# Designing a minibinder for a nuclear transport factor 2 family protein

How can one small protein cover exposed tryptophans, pair with a strand edge and satisfy the charges in between? This site, on a nuclear transport factor 2 family protein from Micrococcales, poses all three problems.

Target sequence: MVEGPVNPLRAYLESWHRQDIDGACEVLDDGCVVVDSHGTVLRGPAAVAEWMSAWVSAGGVVHDLAVTEETEGDGVVTAQWVLQVTWQGVEATVEGRSVAHVREDRITYLRDYATTGPLGDWDGTWQR

Starting binder, 63 residues: RLSFQYIFILYLFKKKPPPIKEVEAIEDDNGIYYVSVIKSNNVEFEIAFGSKEDAEEFIKLLR

Predicted complex (target, then binder):
């Protein structure tokens, strides 16, 4: 029995925190579909890897990721999380929820939902 | 107005190698407009839009 929580969704989320592209791909099914919180569809682990690589090369930083609640049952794993990031010089706290379908310890479908507004007085501009 | 996501997506498709191989606007059987982007390494992305005009405008930004 694995001593810690070793579900594919938690491993996937931690890979984003560590910028571990190989770790993320190891828990994705070859035919996976990942839907980003804004609706972009990533088909397959290579698309996810390219997405993660682009995030890093564009200067994205994940300062902290806290998983606040998890559920699991019938091949579905969910996680509620709080993310602290910087992107293009803008700091943000994002609350979200991931829903993953899991088969044979790999993610076949993942959908992210995230807050669309700031937790403060962010006015939607990029320049600060 | 473009959101954070669209600026990132434009970077991914226009600036970050490998380059785009194919880009196409698609209407599905439910009238949903998608832009399909395939990079030269055959990696596929899809982006949904609320109208044909929005999808075509996005494609112009990629060119």
């Amino acid at each position: 029995m694995v001593e810690g929580p070793v579900n594919p969704l938690r491993a996937y989320l931690e890979s984003w925190h560590r910028q571990d592209i190989d770790g993320a791909c190891e828990v994705l099914d070859d035919g996976c579909v990942v839907v980003d919180s804004h609706g972009t569809v990533l088909r397959g682990p290579a698309a996810v890897a390219e997405w993660m690589s682009a995030w890093v090369s564009a200067g994205g930083v994940v300062h902290d990721l806290a998983v606040t609640e998890e559920t699991e049952g019938d091949g579905v794993v969910t996680a509620q999380w709080v993310l602290q990031v910087t992107w293009q010089g803008v700091e943000a706290t994002v609350e979200g929820r991931s829903v993953a379908h899991v088969r044979e310890d790999r993610i076949t479908y993942l959908r992210d939902y995230a807050t669309t507004g700031p937790l403060g007085d962010w006015d939607g501009t990029w320049q600060r | 107005r473009l959101s954070f996501q669209y600026i990132f997506i434009l970077y991914l498709f226009k600036k970050k190698p490998p380059p785009i191989k194919e880009v196409e606007a698609i209407e599905d059987d439910n009238g949903i407009y998608y832009v399909s982007v395939i990079k030269s390494n055959n990696v596929e992305f899809e982006i949904a839009f609320g109208s044909k005009e929005d999808a075509e405008e996005f494609i112009k930004l990629l060119r």

The binder's first helix lies against the target's W51, A54, W55 and W87, while its third strand pairs with the target's V41 and R43. All structures and binding changes here are a model's predictions, not observations.

Edits always refer to the binder. Each variant is built from, and compared with, the best design so far, called the parent sequence. Edits come in groups, so explanations are inferences.

## The helix and the paired strand

What do F4W, Y11L and E46M do?

Result: The variant is far inferior by the score, with no reliable placement on the target. In the parent, F4 rests on target W87, Y11 hydrogen-bonds to target S57, and E46 forms a salt bridge with target R43. Leucine and methionine cannot supply those polar links.

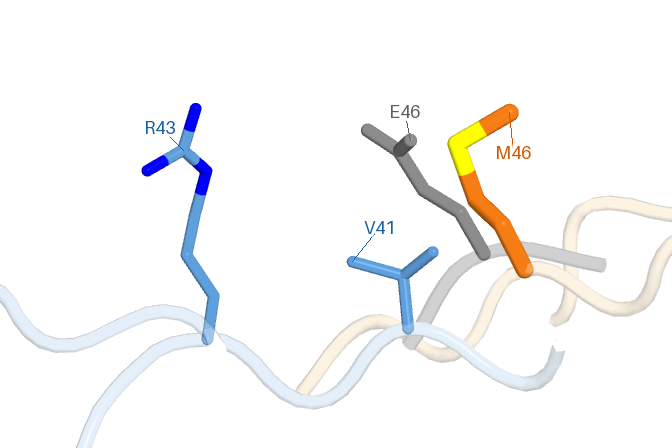
E46M near target V41 and R43, with the old side chain gray, the new one orange and target residues blue. In every panel, a dashed line is a polar contact in that particular model; only those that persist from model to model count as bonds in the text.

How do L12F, F45L and I47D fare?

Result: By the score, they are far inferior, and the binding mode is uncertain. L12 sits against target E50, W51 and A54, where a ring may crowd. Leucine may underfill the space F45 occupies by target L42 and A47. I47 only grazes target T40.

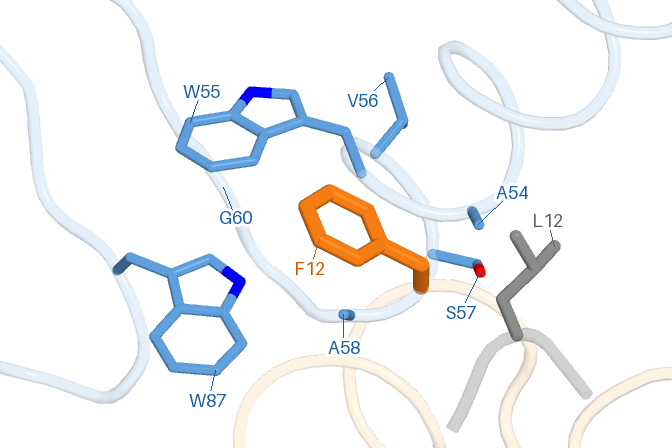
L12F overlaid on the parent's pose, near target A54, W55 and W87.

What follows from I7F, L12D and E46D?

Result: This set is far inferior by the score and has no trustworthy pose. It enlarges I7, which touches target W87, and shortens E46's reach toward target R43. D12 would also put a negative charge beside target E50 and W51, a likely penalty.

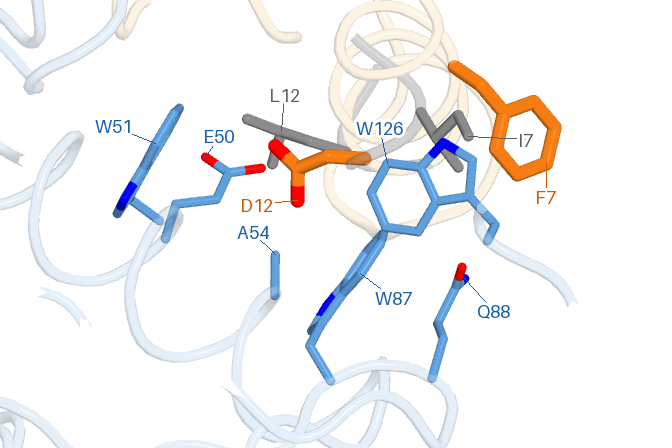
I7F and L12D overlaid on the parent's pose, near target E50, W51 and W87.

What about F4L, N30D and V43S?

Result: The score marks them far inferior, and the model cannot settle the complex. Nonpolar surface shrinks at F4, against target W87, and at V43, against target A46 and A47, which may loosen both regions. N30, in a loop, has no lasting target contact.

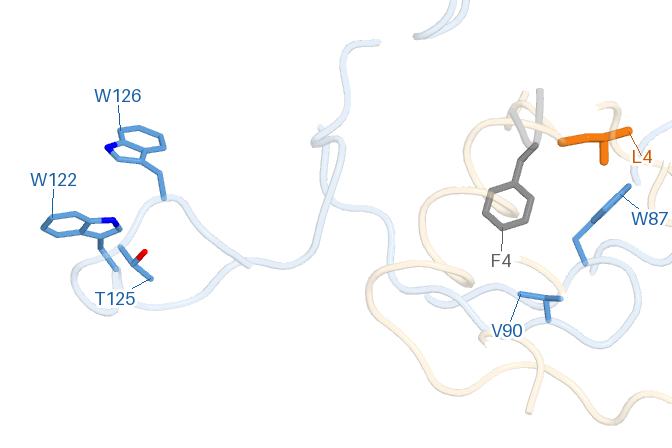
F4L near target W87, V90 and W126.

How does the binder respond to F4R, Y11W and E44R?

Result: It is far inferior by the score, with no dependable docking. Arginine replaces the ring on target W87, and tryptophan may be too broad for Y11's place on target A54 and A58. E44 pairs with target R43 through its backbone, which arginine could retain, but the two positive side chains might repel.

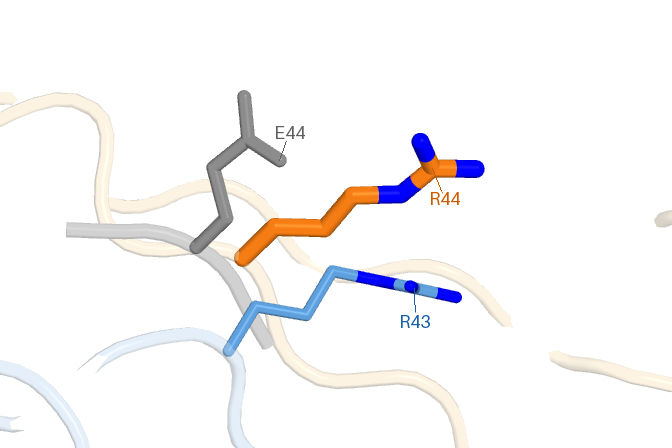
E44R beside target R43.

Where do I9H, Y11F and E44V lead?

Result: They lead to a variant far inferior by the score, its position unresolved. Histidine makes I9's contact with target W51 more polar, phenylalanine lacks Y11's hydroxyl for target S57, and valine removes an acid near target R43. Any of these could matter.

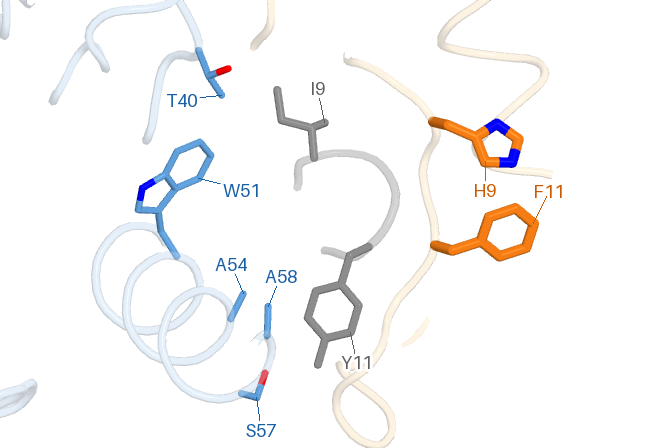
Y11F and I9H overlaid on the parent's pose, near target W51, A54 and S57.

## Around target H38, W51 and A54

What happens with Q5Y, E22K and A48P?

Result: The variant is far superior by the score and becomes the parent sequence. Q5 hydrogen-bonds to target D36 and H38 and touches H38 and W51. Y5 instead bonds to target D36 and T40 and packs against D36, H38 and W51. A ring with a polar tip plausibly suits this mixed patch.

P48 adds contact with target G39, while K22, in the first strand, stays out of the interface. Binder N41 also gains a hydrogen bond to target E50, and binder E44 now leans on target R43. No edit can take sole credit.

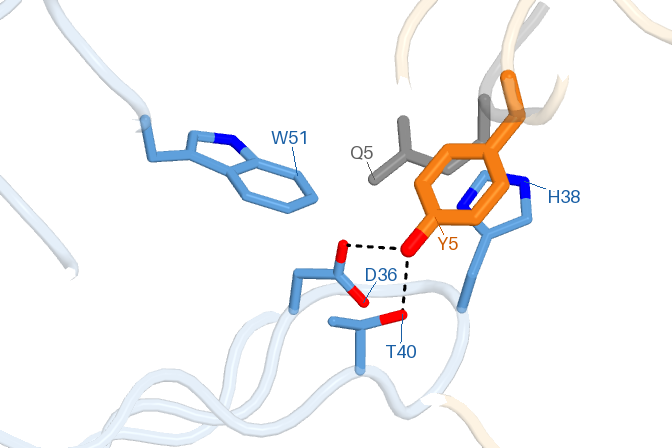
Q5Y among target D36, H38, T40 and W51.

What do Y11I, L12M and K16M bring?

Result: They are inferior by the score. Position 11 leaves target A54 for W87, which binder I7 also touches. M12 keeps leucine's contacts with target W51 and A54 and adds E50. In the loop after the helix, M16 loses lysine's hydrogen bond to target S53 and lies on A54 and S57. The contacts alone do not show which change costs most.

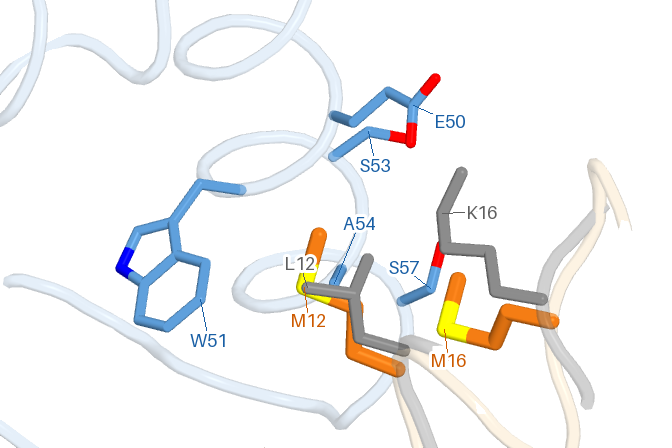
K16M and L12M near target E50, W51, S53, A54 and S57.

How do F8M, K16L and V43Q compare?

Result: By the score, the variant is far inferior, and no convincing complex emerges. F8 spans target W51, A54 and W55, a surface that flexible methionine may fill less well. L16 cannot offer a side-chain bond to target S53, and Q43 brings a polar group to target A46 and A47.

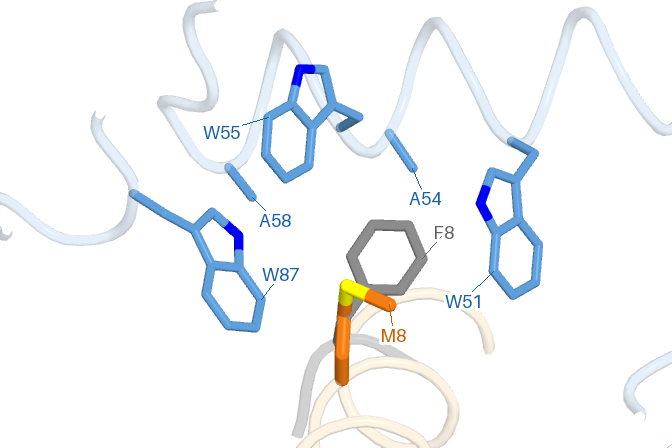
F8M overlaid on the parent's pose, near target W51, A54, W55 and W87.

What is the effect of Y5I, K39R and V43I?

Result: The combination is far inferior by the score, with an uncertain pose. Isoleucine cannot reproduce Y5's hydrogen bonds to target D36 and T40, the likeliest loss. The other edits are milder: arginine keeps the charge that K39, in the second strand, offers target E50, and I43 adds one carbon beside target A46 and A47.

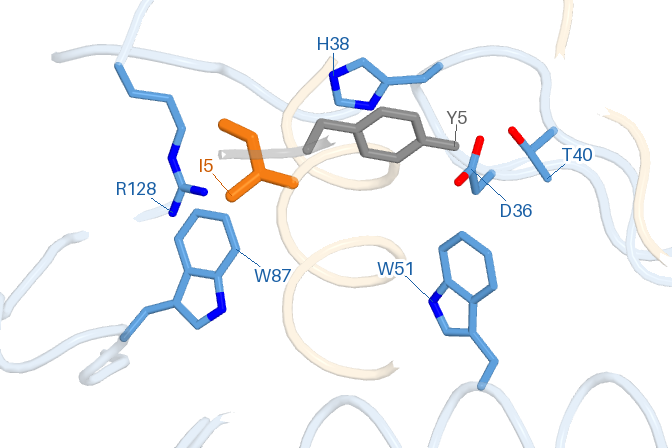
Y5I overlaid on the parent's pose, near target D36, H38, T40 and W51.

## Where the target's strand meets its helix

What comes of F45W, E46N and I47F?

Result: They are far inferior by the score, leaving the binder without a clear placement. Tryptophan may overfill F45's space among target L42, A47 and W51. Neutral N46 cannot form the salt bridge to target R43, and F47 adds bulk where isoleucine only brushes target T40.

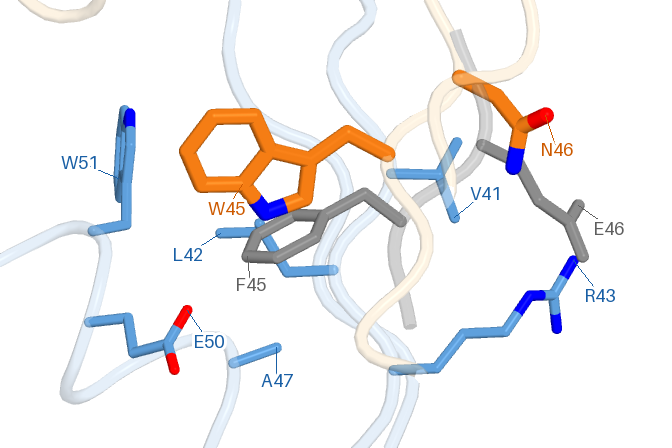
F45W and E46N near target V41, L42, R43, A47 and W51.

What changes with L12M, K16M and F45Y?

Result: This variant is superior by the score and is carried forward as the parent sequence. Y45 keeps phenylalanine's packing on target L42 and A47, gives up W51, and adds hydrogen bonds to E50 and the A47 backbone. M12 again adds target E50, and M16 trades lysine's hydrogen bond for packing across target S53, A54 and S57. Binder F13 takes over from I9 on target W51, and P48 reaches target T40.

The same methionines appear in the inferior variant with Y11I. That points to keeping Y11, gaining Y45, or both, without showing that the methionines help on their own.

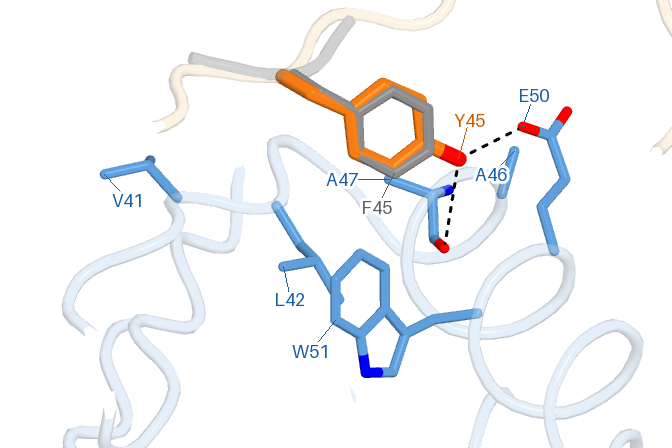
F45Y near target L42, A47, E50 and W51.

How do Y11I, K15H and N41R perform?

Result: The score rates them far inferior, and their binding mode stays unsettled. Y11 covers target A54, S57 and A58 and hydrogen-bonds to S57, probably beyond isoleucine's reach. Arginine could complement target E50 but may not fit as N41 does. K15 makes no persistent target contact.

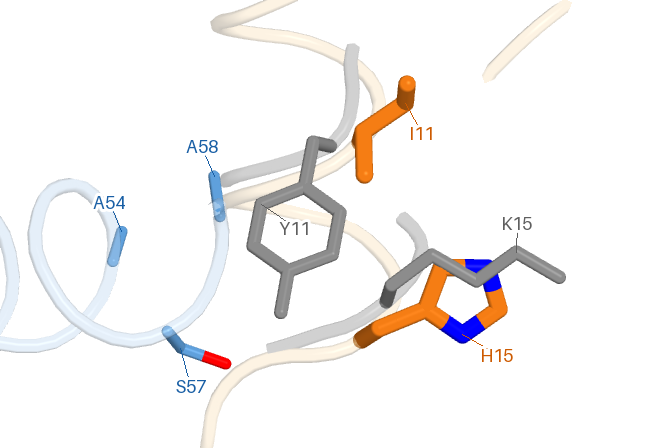
Y11I and K15H overlaid on the parent's pose, near target A54, S57 and A58.

What do F4G, Y5F and E46K produce?

Result: The variant is far inferior by the score and cannot be placed reliably. Glycine removes the ring lying on target W87 and Q88 and may weaken the helix. F5 lacks a hydroxyl for target D36 and T40, and K46 turns attraction to target R43 into likely repulsion.

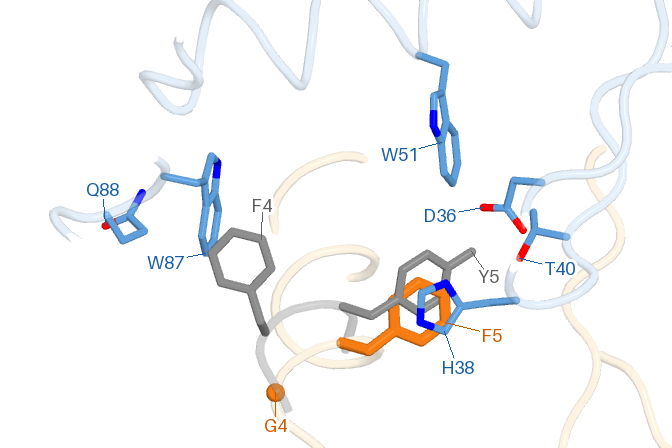
Y5F and F4G overlaid on the parent's pose, near target D36, T40, W87 and Q88.

What about I9W, Y45L and E46N?

Result: By the score, this group is far inferior, with no credible pose. Leucine lacks Y45's ring and the hydroxyl it offers target A47 and E50, while N46 removes the charge facing target R43. I9 only skims target W51, so the effect of enlarging it is unclear.

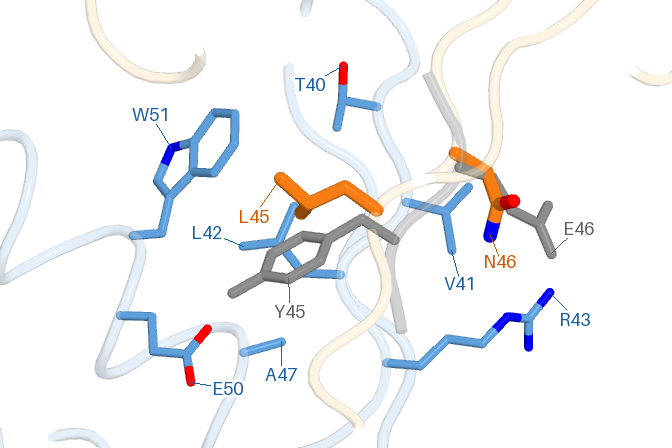
Y45L and E46N overlaid on the parent's pose, near target R43, A47 and E50.

## The target's tryptophan surface

How do F4E, M12P and F13I turn out?

Result: They are far inferior by the score, and the complex is poorly defined. Glutamate puts a charge where F4 meets target W87, and isoleucine removes F13's ring from target W51. Proline probably distorts the helix just where M12 meets target E50, W51 and A54.

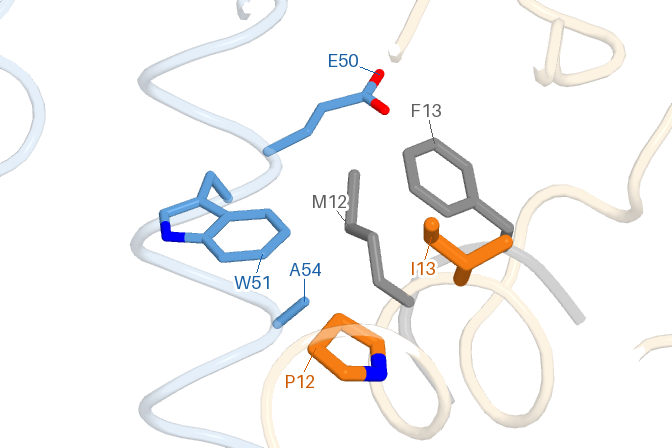
M12P and F13I near target E50, W51 and A54.

What follows from F4W, I7V and F8H?

Result: The variant is far inferior by the score. W4 keeps target W87 but loses Q88, while V7 gains W87. H8 retains phenylalanine's neighbours, target W51, A54, W55 and W87, and adds a hydrogen bond to the W51 backbone. However, binder Y5 loses target D36, and I9 replaces F13 on target W51. Burying a polar ring may cost more than the new bond repays.

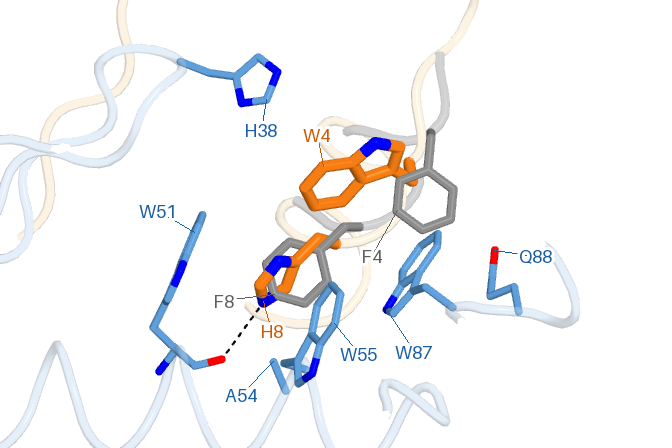
F8H and F4W near target W51, A54, W55 and W87.

## What this target wants

The best design carries Q5Y, L12M, K16M, E22K, F45Y and A48P. It is far superior to the start by the score, and its interface is predicted with confidence.

Best sequence: RLSFYYIFILYMFKKMPPPIKKVEAIEDDNGIYYVSVIKSNNVEYEIPFGSKEDAEEFIKLLR

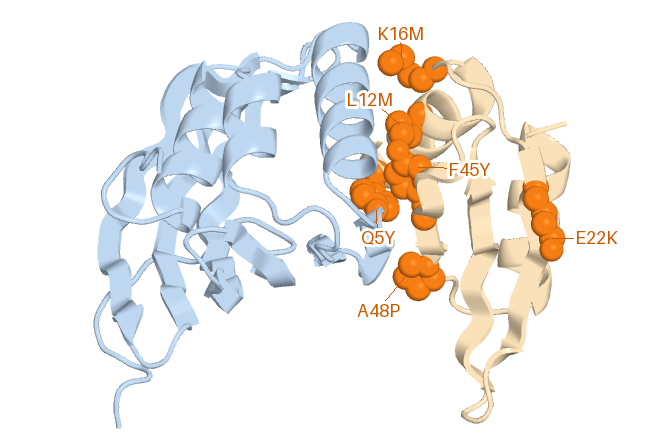
The whole final complex, with the target pale blue, the binder pale orange and side chains that differ from the start as orange spheres.

The predictions favor a nonpolar helix face, with binder F4 on target W87, F8 among the tryptophans, F13 on W51, and M12 and M16 around A54. They also favor tyrosines that both pack and hydrogen-bond: binder Y5 at target D36 and T40, Y11 at S57, and Y45 at A47 and E50.

Along the strand, they favor compact V43 on target A46 and A47, backbone pairing through binder E44 and E46, and E46's negative charge facing target R43. Binder N41 and P48 add contacts at either end.

Although no edit is tested alone, the predictions argue against polar or charged groups at binder positions 4, 8 and 12, proline within the helix, loss of the tyrosine hydroxyls, and shortening, neutralizing or reversing the acid at position 46.